The target is a serine/threonine protein kinase from Bradymonadales, a member of the enzyme family that transfers phosphate to serine and threonine side chains; the chain shown may be only one domain of it.

Target sequence: MIFRSNCLLKRALLGSLLAISLSTAACADFQITTPDQMVEVSKTKDTAADYVAMTHHGVVVRAQTFEVGESRGADAPPASLEFWEQAVMERMRTRGGYALLEKSDIEAASGEKGLRFEFGRDQNGAPYRYTVALFVTDERIHLIEAGGRQDRYDEATAAVDQALESYVIKR

The site combines strand, helix and loop residues, with small and nonpolar side chains lying close to charged and polar ones. A binder here has to cover greasy surface and also satisfy polar groups. The binder is a nanobody, a single antibody domain that makes contact mainly through three loops, CDR1, CDR2 and CDR3. Its residues are numbered sequentially along the chain.

Starting binder sequence: QVQLQESGGGLVQPGGSLRLSCAASGFTSSLNFMRWYRQAPGEEREFVAFIGVGTDDTNYADSVKGRFTISRDNGKNTLYLQMNSLKPEDTAVYFCVANDKSSGKSWGQGTQVTVSS

Modelled complex:
């Protein structure tokens, strides 16, 4: 199943003050296919994620995007893969206590190149795995994250990889 | 399972044009998107172009943008790549790739494009 961001409701829900989505049918910034082993979860008002899916054993895949670059003003976050690579490393290692296990290149289904980070953390004898896929375009960053207990994550690796490989950046 | 067959490759002079075709057959009802990749001798496979099935959203590698056009035949499972202003560096085997929601990626056998004077 192909799932789009909240912007798929843009015309039907545009009685709200989200006038930016009125300007384009493309306020959907990505597509991602939910793997058969996962169930897409309804967004809550407390989450920043644009997409959430999970296995019944609690392995979660989430996606979110942010606007970046000079079109946001002189002090806007840069449209630089190097800058956002460092931001991911700081969030995960410094604030999250995760160790970097592997960093590799990744390609979105639509062809954009990005970075994939594999992280691990041992917390109270319960090791955790966390994957971050990062793409940076001139106007947006895309973060696709997957995480869970290591034993459950290992069982779900094929599904996580399938979800990441299905990620389409919309322009 | 989707089966893909490319055609339309050949020898062309620099500045020339070719149109590649990719016929998709088999269980095609759940295709999400289709792509073209290419591989030159001694190189890794390289993304060329993307098209979404149903949406017709497109994307291109920077090296081909403005020269190549990906398209689909409505109502048929045929993918095209129109290649204009060809350069020697476009010489490669070109592969059609289809992504299916259920079974994942399928690759064609490839068609050779050679750009040489």
């Amino acid at each position: 199943m192909i799932f789009r961001s909240n912007c798929l409701l843009k015309r039907a829900l545009l009685g709200s003050l989200l006038a930016i989505s009125l300007s384009t049918a493309a306020c959907a910034d990505f597509q991602i296919t939910t793997p058969d082993q996962m169930v897409e979860v309804s967004k809550t008002k407390d989450t920043a994620a644009d997409y959430v899916a999970m296995t019944h054993h609690g392995v979660v895949v989430r996606a979110q995007t942010f606007e970046v670059g000079e079109s946001r003003g002189a002090d806007a976050p840069p449209a630089s893969l190097e800058f956002w690579e460092q931001a991911v490393m700081e969030r995960m290692r410094t604030r999250g206590g995760y160790a970097l296990l592997e960093k590799s290149d990744i390609e979105a289904a639509s062809g954009e190149k990005g970075l994939r980070f594999e992280f691990g953390r041992d917390q109270n004898g319960a090791p955790y795995r966390y994957t971050v896929a990062l793409f940076v375009t001139d106007e947006r960053i895309h973060l696709i994250e997957a995480g869970g207990r290591q034993d459950r994550y290992d069982e779900a690796t094929a599904a996580v990889d399938q979800a990441l490989e299905s990620y389409v950046i919309k322009r | 399972q989707v089966q893909l067959q490319e055609s339309g490759g050949g020898l062309v002079q620099p500045g020339g044009s070719l149109r590649l075709s990719c016929a998709a057959s088999g269980f095609t009802s759940s295709l999400n998107f289709m792509r073209w990749y290419r591989q030159a001798p001694g190189e890794e496979r390289e993304f060329v172009a993307f098209i979404g099935v149903g949406t017709d959203d497109t994307n291109y590698a920077d090296s081909v943008k403005g020269r190549f056009t990906i398209s689909r035949d409505n109502g048929k499972n045929t993918l095209y790549l129109q290649m204009n202003s060809l350069k020697p560096e476009d010489t490669a085997v070109y592969f059609c790739v289809a992504n299916d929601k259920s079974s994942g990626k399928s690759w064609g056998q490839g068609t050779q494009v050679t750009v040489s004077s």

On the target, the nonpolar part of the site centers on Ala109 and Val168, with Ser110 and Gly111 beside them. Around it lie Thr33, Asp36, Glu107, Gln162, Glu165 and Lys170. In the starting binder, Phe33 (CDR1), Phe50 (CDR2) and Phe47 (framework) cover the nonpolar part. Tyr37 hydrogen-bonds to target Glu107, Asn32 to target Thr33, and Asn59 to target Glu112 and the backbone of target Ser110. Asp57 forms a salt bridge with target Lys170, and the backbone of Lys101 (CDR3) hydrogen-bonds to target Gln162. All the structures are modelled, and each effect on binding described below is a computed estimate of interface quality, not a laboratory result.

The first variant is Asn32→Glu/Asn99→Phe/Lys101→Arg. With these replacements in place, the binder is predicted to outperform the starting design, and it becomes the working design. In CDR3, Asn99 has no steady contact with the target, while Phe99 packs against target Thr33, Gln162, Glu165 and Ser166. In CDR1, Glu32 exchanges a hydrogen bond to target Thr33 for packing against it. Arg101 keeps the backbone hydrogen bond to target Gln162 and adds packing on Thr33. Elsewhere, binder Arg35 gains a hydrogen bond to the backbone of target Ala109, and Asn59 loses its bond to Glu112. The large new contact area of Phe99 may explain much of the gain, but the three replacements arrive together and none can be credited alone.

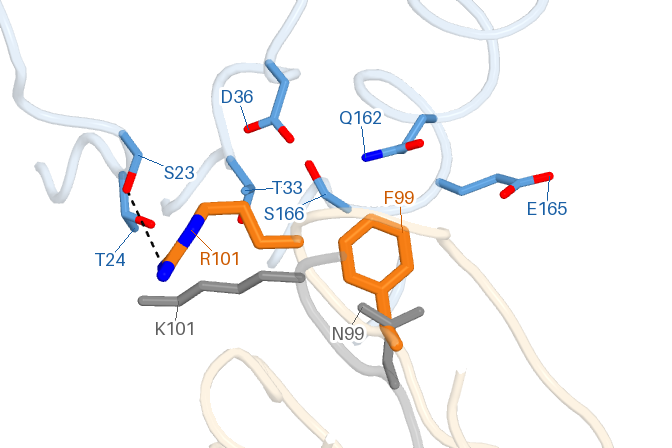
Close-up of Asn99→Phe and Lys101→Arg, with the old side chains in gray, the new ones in orange and target residues including Thr33, Gln162, Glu165 and Ser166 in blue. Each close-up shows one of several predicted models, with close polar atoms joined by dashes; the text follows the consensus of the predictions, so the two can differ.

Variant Gly104→Leu, scored against the target: a large predicted loss in affinity, so the working design stays. Gly104 sits in CDR3 and only grazes target Gln162; Leu104 has no steady contact at all. Some contacts appear elsewhere, including a salt bridge from binder Lys105 to target Glu165, but Phe99 loses its packing on Glu165 and Arg101 loses its backbone hydrogen bond to Gln162. Glycine has no side chain and is unusually flexible, so leucine's bulk probably disturbs the loop that positions these neighbors.

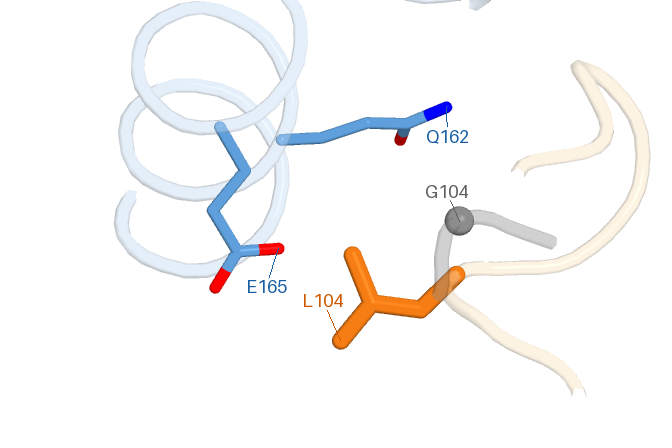
Close-up of Gly104→Leu beside target residues Gln162 and Glu165.

The effect of Phe99→Ile/Ser102→Thr/Ser103→Gln on binding is predicted to be strongly detrimental, and the working design is kept. All three positions are in CDR3. Phe99 packs across target Thr33, Gln162, Glu165 and Ser166, Ser102 lightly touches Asp36 and Gln162, and Ser103 lightly touches Gln162. For the variant, the model cannot place the binder reliably, so no new contacts can be read. Isoleucine is nonpolar but lacks an aromatic ring, which may matter at position 99, though the other two replacements could contribute.

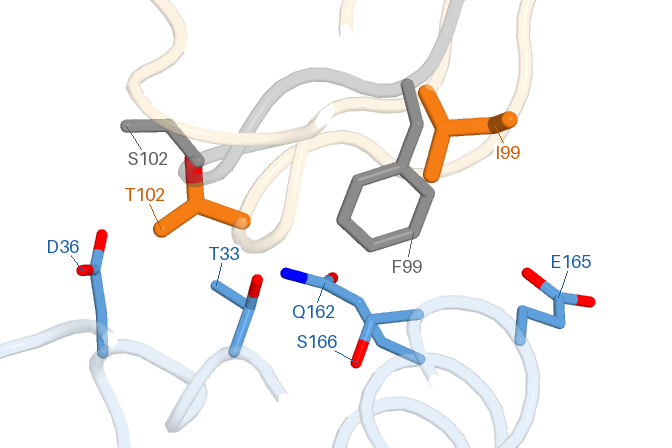
Phe99→Ile and Ser102→Thr laid onto the earlier design's pose, near target residues Thr33, Asp36, Gln162, Glu165 and Ser166.

With Phe50→Met/Ser102→Glu/Ser103→Ala in place, the binder is predicted to fall far short of the working design, which remains unchanged. Phe50, in CDR2, packs on target Ala109, Ser110 and Val168, at the heart of the nonpolar patch. Again the variant has no dependable modelled position. Methionine is nonpolar but gives up the broad aromatic ring, a plausible reason for the loss, although the two CDR3 replacements leave the cause open.

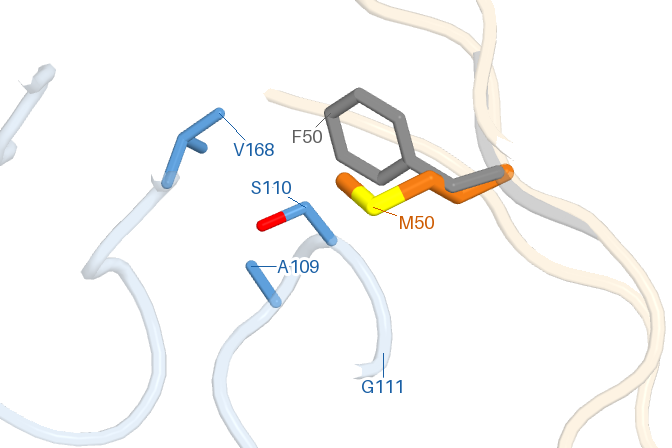
Phe50→Met laid onto the earlier design's pose, near target residues Ala109, Ser110, Gly111 and Val168.

Variant Phe50→His/Asn59→Thr/Arg101→Lys, scored against the target: a large predicted loss in affinity, and the working design carries on. Before the change, Phe50 covers the nonpolar patch, Asn59 hydrogen-bonds to the backbone of target Ser110, and Arg101 packs on Thr33 while its backbone bonds to Gln162. None of these contacts can be confirmed afterward, because the modelled pose is unreliable. Histidine has a ring, but a smaller and more polar one than phenylalanine, so it is probably a poorer match for Ala109 and Val168. The shares of the other two replacements are unknown.

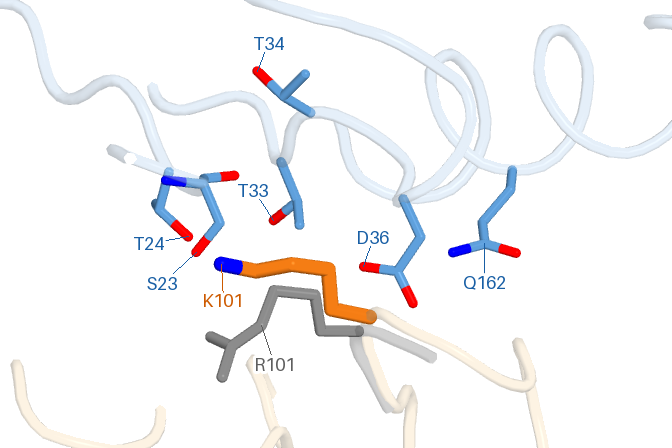
Arg101→Lys laid onto the earlier design's pose, near target residues including Ser23, Thr33, Asp36 and Gln162.

The effect of Phe99→Leu on binding is predicted to be strongly detrimental, so the working design stands. This is a single replacement, so the result belongs to position 99 itself. Phe99 packs on target Thr33, Gln162, Glu165 and Ser166; with Leu99 the model no longer gives a trustworthy pose. Leucine is also nonpolar, which suggests that greasiness alone is not enough and that the flat aromatic ring matters.

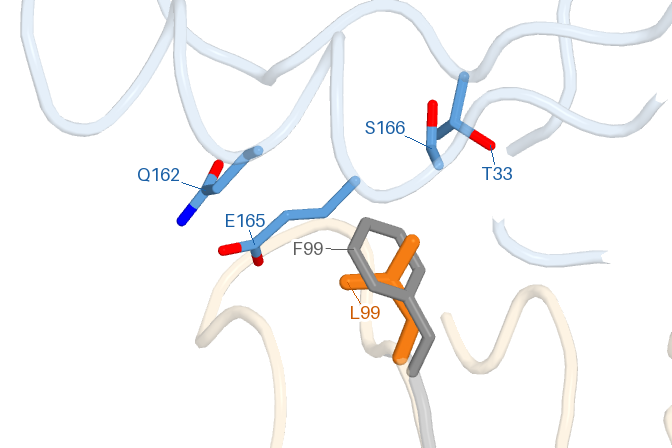
Close-up of Phe99→Leu near target residues Thr33, Gln162, Glu165 and Ser166.

With Glu32→Met/Arg35→Lys/Arg101→Tyr in place, the binder is predicted to perform far worse than the working design, which is retained. Glu32 packs on target Thr33, Arg35 both packs on Ala109 and hydrogen-bonds to its backbone, and Arg101 packs on Thr33 and makes its backbone bond to Gln162. Three contacting residues change at once and the resulting pose is uncertain, so the contacts cannot show which replacement does the damage.

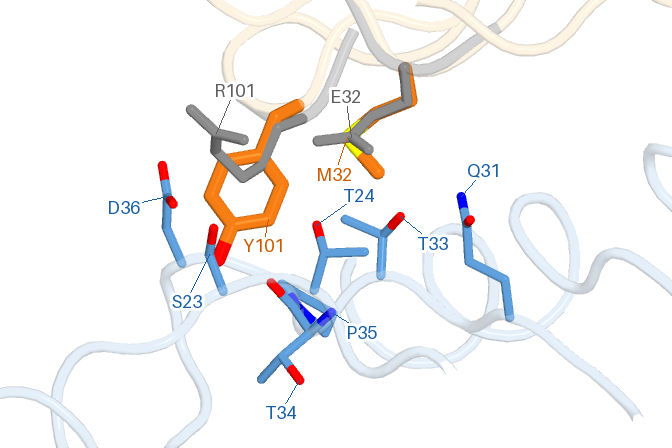
Arg101→Tyr and Glu32→Met laid onto the earlier design's pose, near target residues including Thr24, Gln31, Thr33 and Asp36.

Variant Asp57→Ser, scored against the target: essentially no predicted change in affinity, and the working design is not replaced. Asp57, in CDR2, forms a salt bridge with target Lys170 in the starting design, but in the working design it makes only slight contact. Ser57 has no steady contact. Removing the negative charge therefore seems to cost little here, presumably because the pairing is already weak.

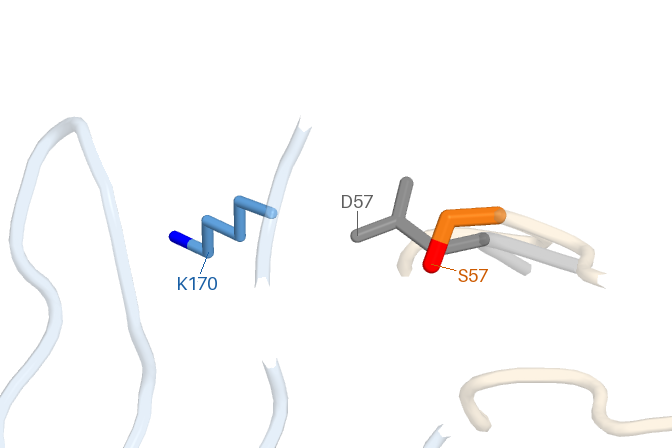
Close-up of Asp57→Ser beside target residue Lys170.

The effect of Gly52→Leu on binding is predicted to be favorable, and this variant becomes the working design. Gly52, in CDR2, has no steady contact, whereas Leu52 packs on target Val168. That is nonpolar against nonpolar, a likely source of the gain. Other contacts shift too: Glu32 now hydrogen-bonds to target Gln31 rather than packing on Thr33, Phe47 packs on Glu107, Arg101 packs on Leu22, and Phe99 loses its packing on Glu165.

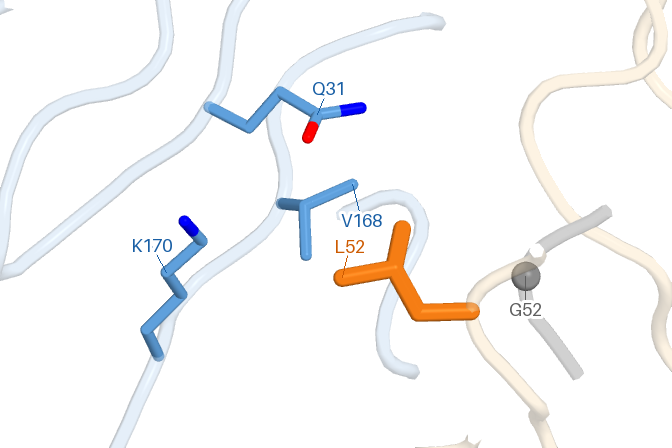
Close-up of Gly52→Leu near target residues Gln31, Val168 and Lys170.

With Glu32→Asn/Leu52→Ile/Ser102→His in place, the binder is predicted to fall well below the working design, which is kept. Asn32 trades hydrogen bonds to target Thr24 and Gln31 for one to Thr33. His102 gains a hydrogen bond to target Asp36, and Phe99 regains packing on Glu165. Ile52, however, only brushes Gln31 and Val168, where Leu52 packs firmly on Val168. Isoleucine branches closer to the backbone, so it may reach this surface less well, but the combination does not isolate that effect.

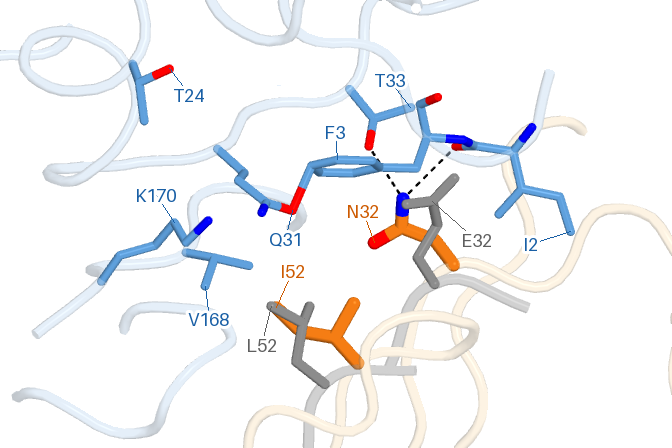
Close-up of Glu32→Asn and Leu52→Ile near target residues including Thr24, Gln31, Thr33 and Val168.

Variant Lys105→Leu, scored against the target: a predicted gain in affinity, giving a new working design. Lys105, in CDR3, barely reaches target Glu165, while Leu105 packs against it, and Phe99 packs there as well. In exchange, binder Arg35 loses a salt bridge with target Glu107 and its packing on Ala109. Opposite charges might seem to favor lysine, but its contact is slight; the extra packing from a nonpolar side chain probably outweighs it.

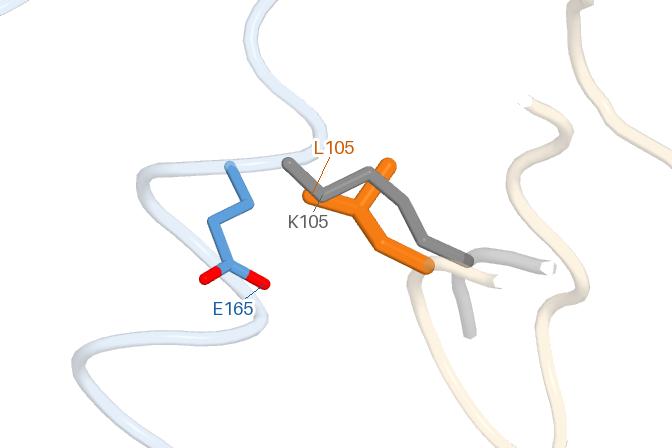
Close-up of Lys105→Leu beside target residue Glu165.

The effect of Gly54→Asp on binding is predicted to be neutral, so the working design stays. Position 54 is in CDR2, and neither glycine nor aspartate makes steady contact with the target. The added charge apparently has no partner close enough to matter.

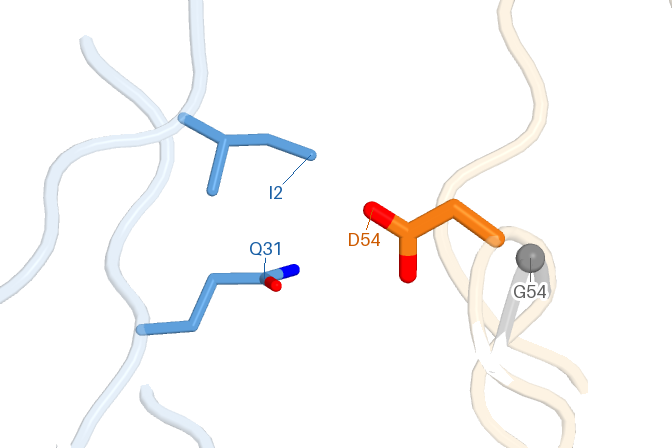
Close-up of Gly54→Asp near target residues Ile2 and Gln31.

With Phe27→Arg in place, the binder is predicted to match the working design, which is carried on unchanged. Position 27, in CDR1, has no steady contact before or after. Even this large switch from aromatic to positively charged probably goes unnoticed because the residue lies outside the working interface.

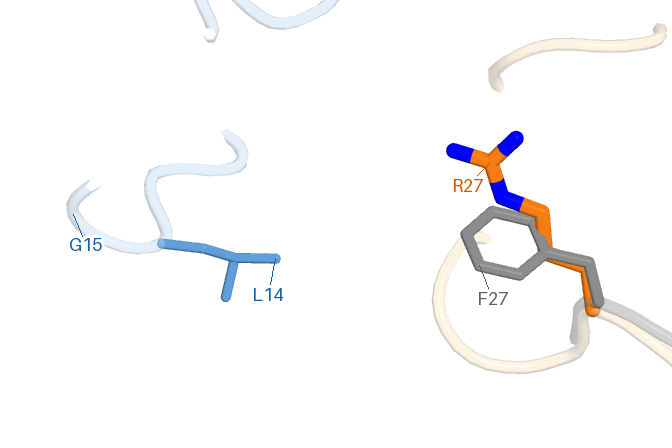
Close-up of Phe27→Arg near target residues Leu14 and Gly15.

Variant Leu31→Ile/Glu32→Asn/Arg101→Lys, scored against the target: a predicted gain in affinity, and it becomes the working design. Position 31 has no steady contact with either residue. Asn32 only skims target Thr24, Gln31 and Thr33, giving up the hydrogen bonds of Glu32. Lys101 keeps the packing on Ser23 and Thr33 and the backbone bond to Gln162, and adds a salt bridge with target Asp36. Phe99 loses its packing on Glu165. The new pairing of opposite charges is the likeliest benefit, though the three replacements are not separated.

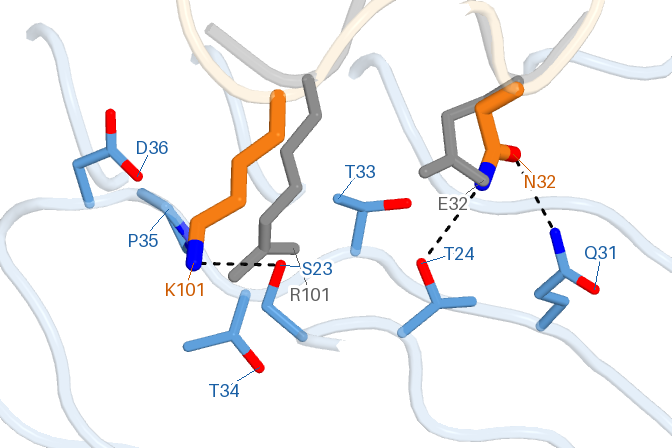
Close-up of Arg101→Lys and Glu32→Asn near target residues including Ser23, Thr24, Gln31, Thr33 and Asp36.

The effect of Gly54→Asp on binding, now tested in the newer working design, is predicted to be neutral, and that design remains. Asp54 lightly touches target Gln31, where Gly54 has no steady contact. So slight a touch would not be expected to add much.

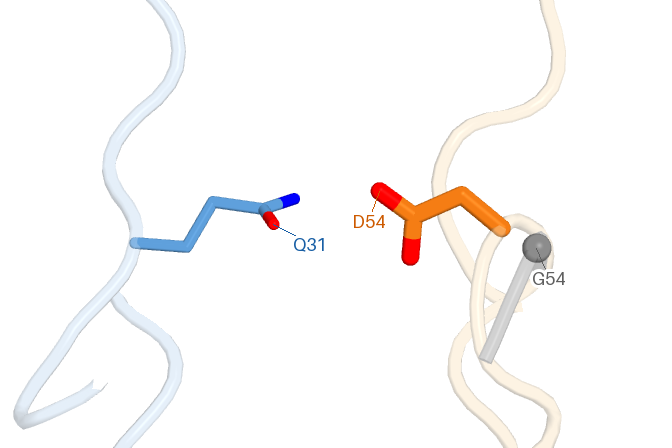
Close-up of Gly54→Asp beside target residue Gln31.

The best design overall is therefore the one carrying Leu31→Ile/Glu32→Asn/Arg101→Lys, predicted to be far better than the start. Positions 32 and 101 have returned to their original residues, so it differs from the starting binder only by Leu31→Ile, Gly52→Leu, Asn99→Phe and Lys105→Leu.

Final binder sequence: QVQLQESGGGLVQPGGSLRLSCAASGFTSSINFMRWYRQAPGEEREFVAFILVGTDDTNYADSVKGRFTISRDNGKNTLYLQMNSLKPEDTAVYFCVAFDKSSGLSWGQGTQVTVSS

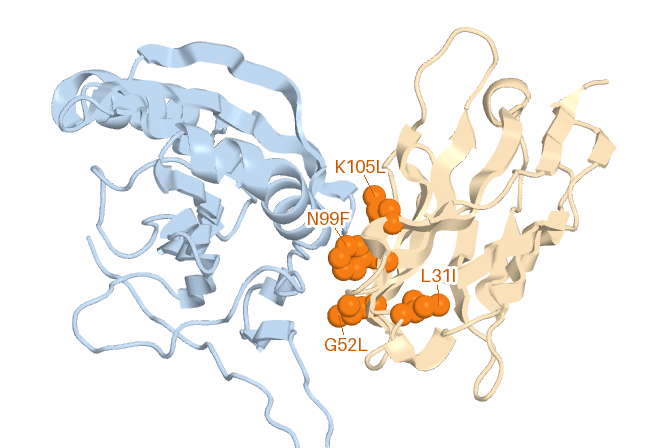
The whole final complex, with the target in pale blue, the binder in pale orange and the side chains that differ from the start as orange spheres.

What does this target want from a binder? The predictions favor broad nonpolar cover over Ala109, Ser110 and Val168. Phe33, Phe47 and Phe50 supply it, with leucine at position 52 as a helpful addition. Methionine and histidine at position 50 appear only in losing combinations, so the case for phenylalanine there is suggestive. At position 99 it is stronger: an aromatic ring is favored against Thr33, Gln162 and Ser166, and leucine alone brings a large predicted loss.

Around this core, polar contacts need suitable partners. Lysine at position 101 can pair with Asp36 while its backbone bonds to Gln162, although arginine also appears in improved designs. Asn59 and Arg35 hydrogen-bond to the backbone of Ser110 and Ala109, and Tyr37 to Glu107; these are worth keeping, though their individual value is untested. At position 105, the predictions favor nonpolar leucine over lysine, even beside the acidic Glu165.

The clearest thing to avoid is bulk at Gly104. Changes at Ser102 and Ser103 also call for caution, since they occur only in losing combinations. Positions 27, 54 and 57 tolerate the replacements tried but offer no predicted gain. The general lesson is to judge a replacement by the contacts the whole interface keeps, not just by those the new side chain adds.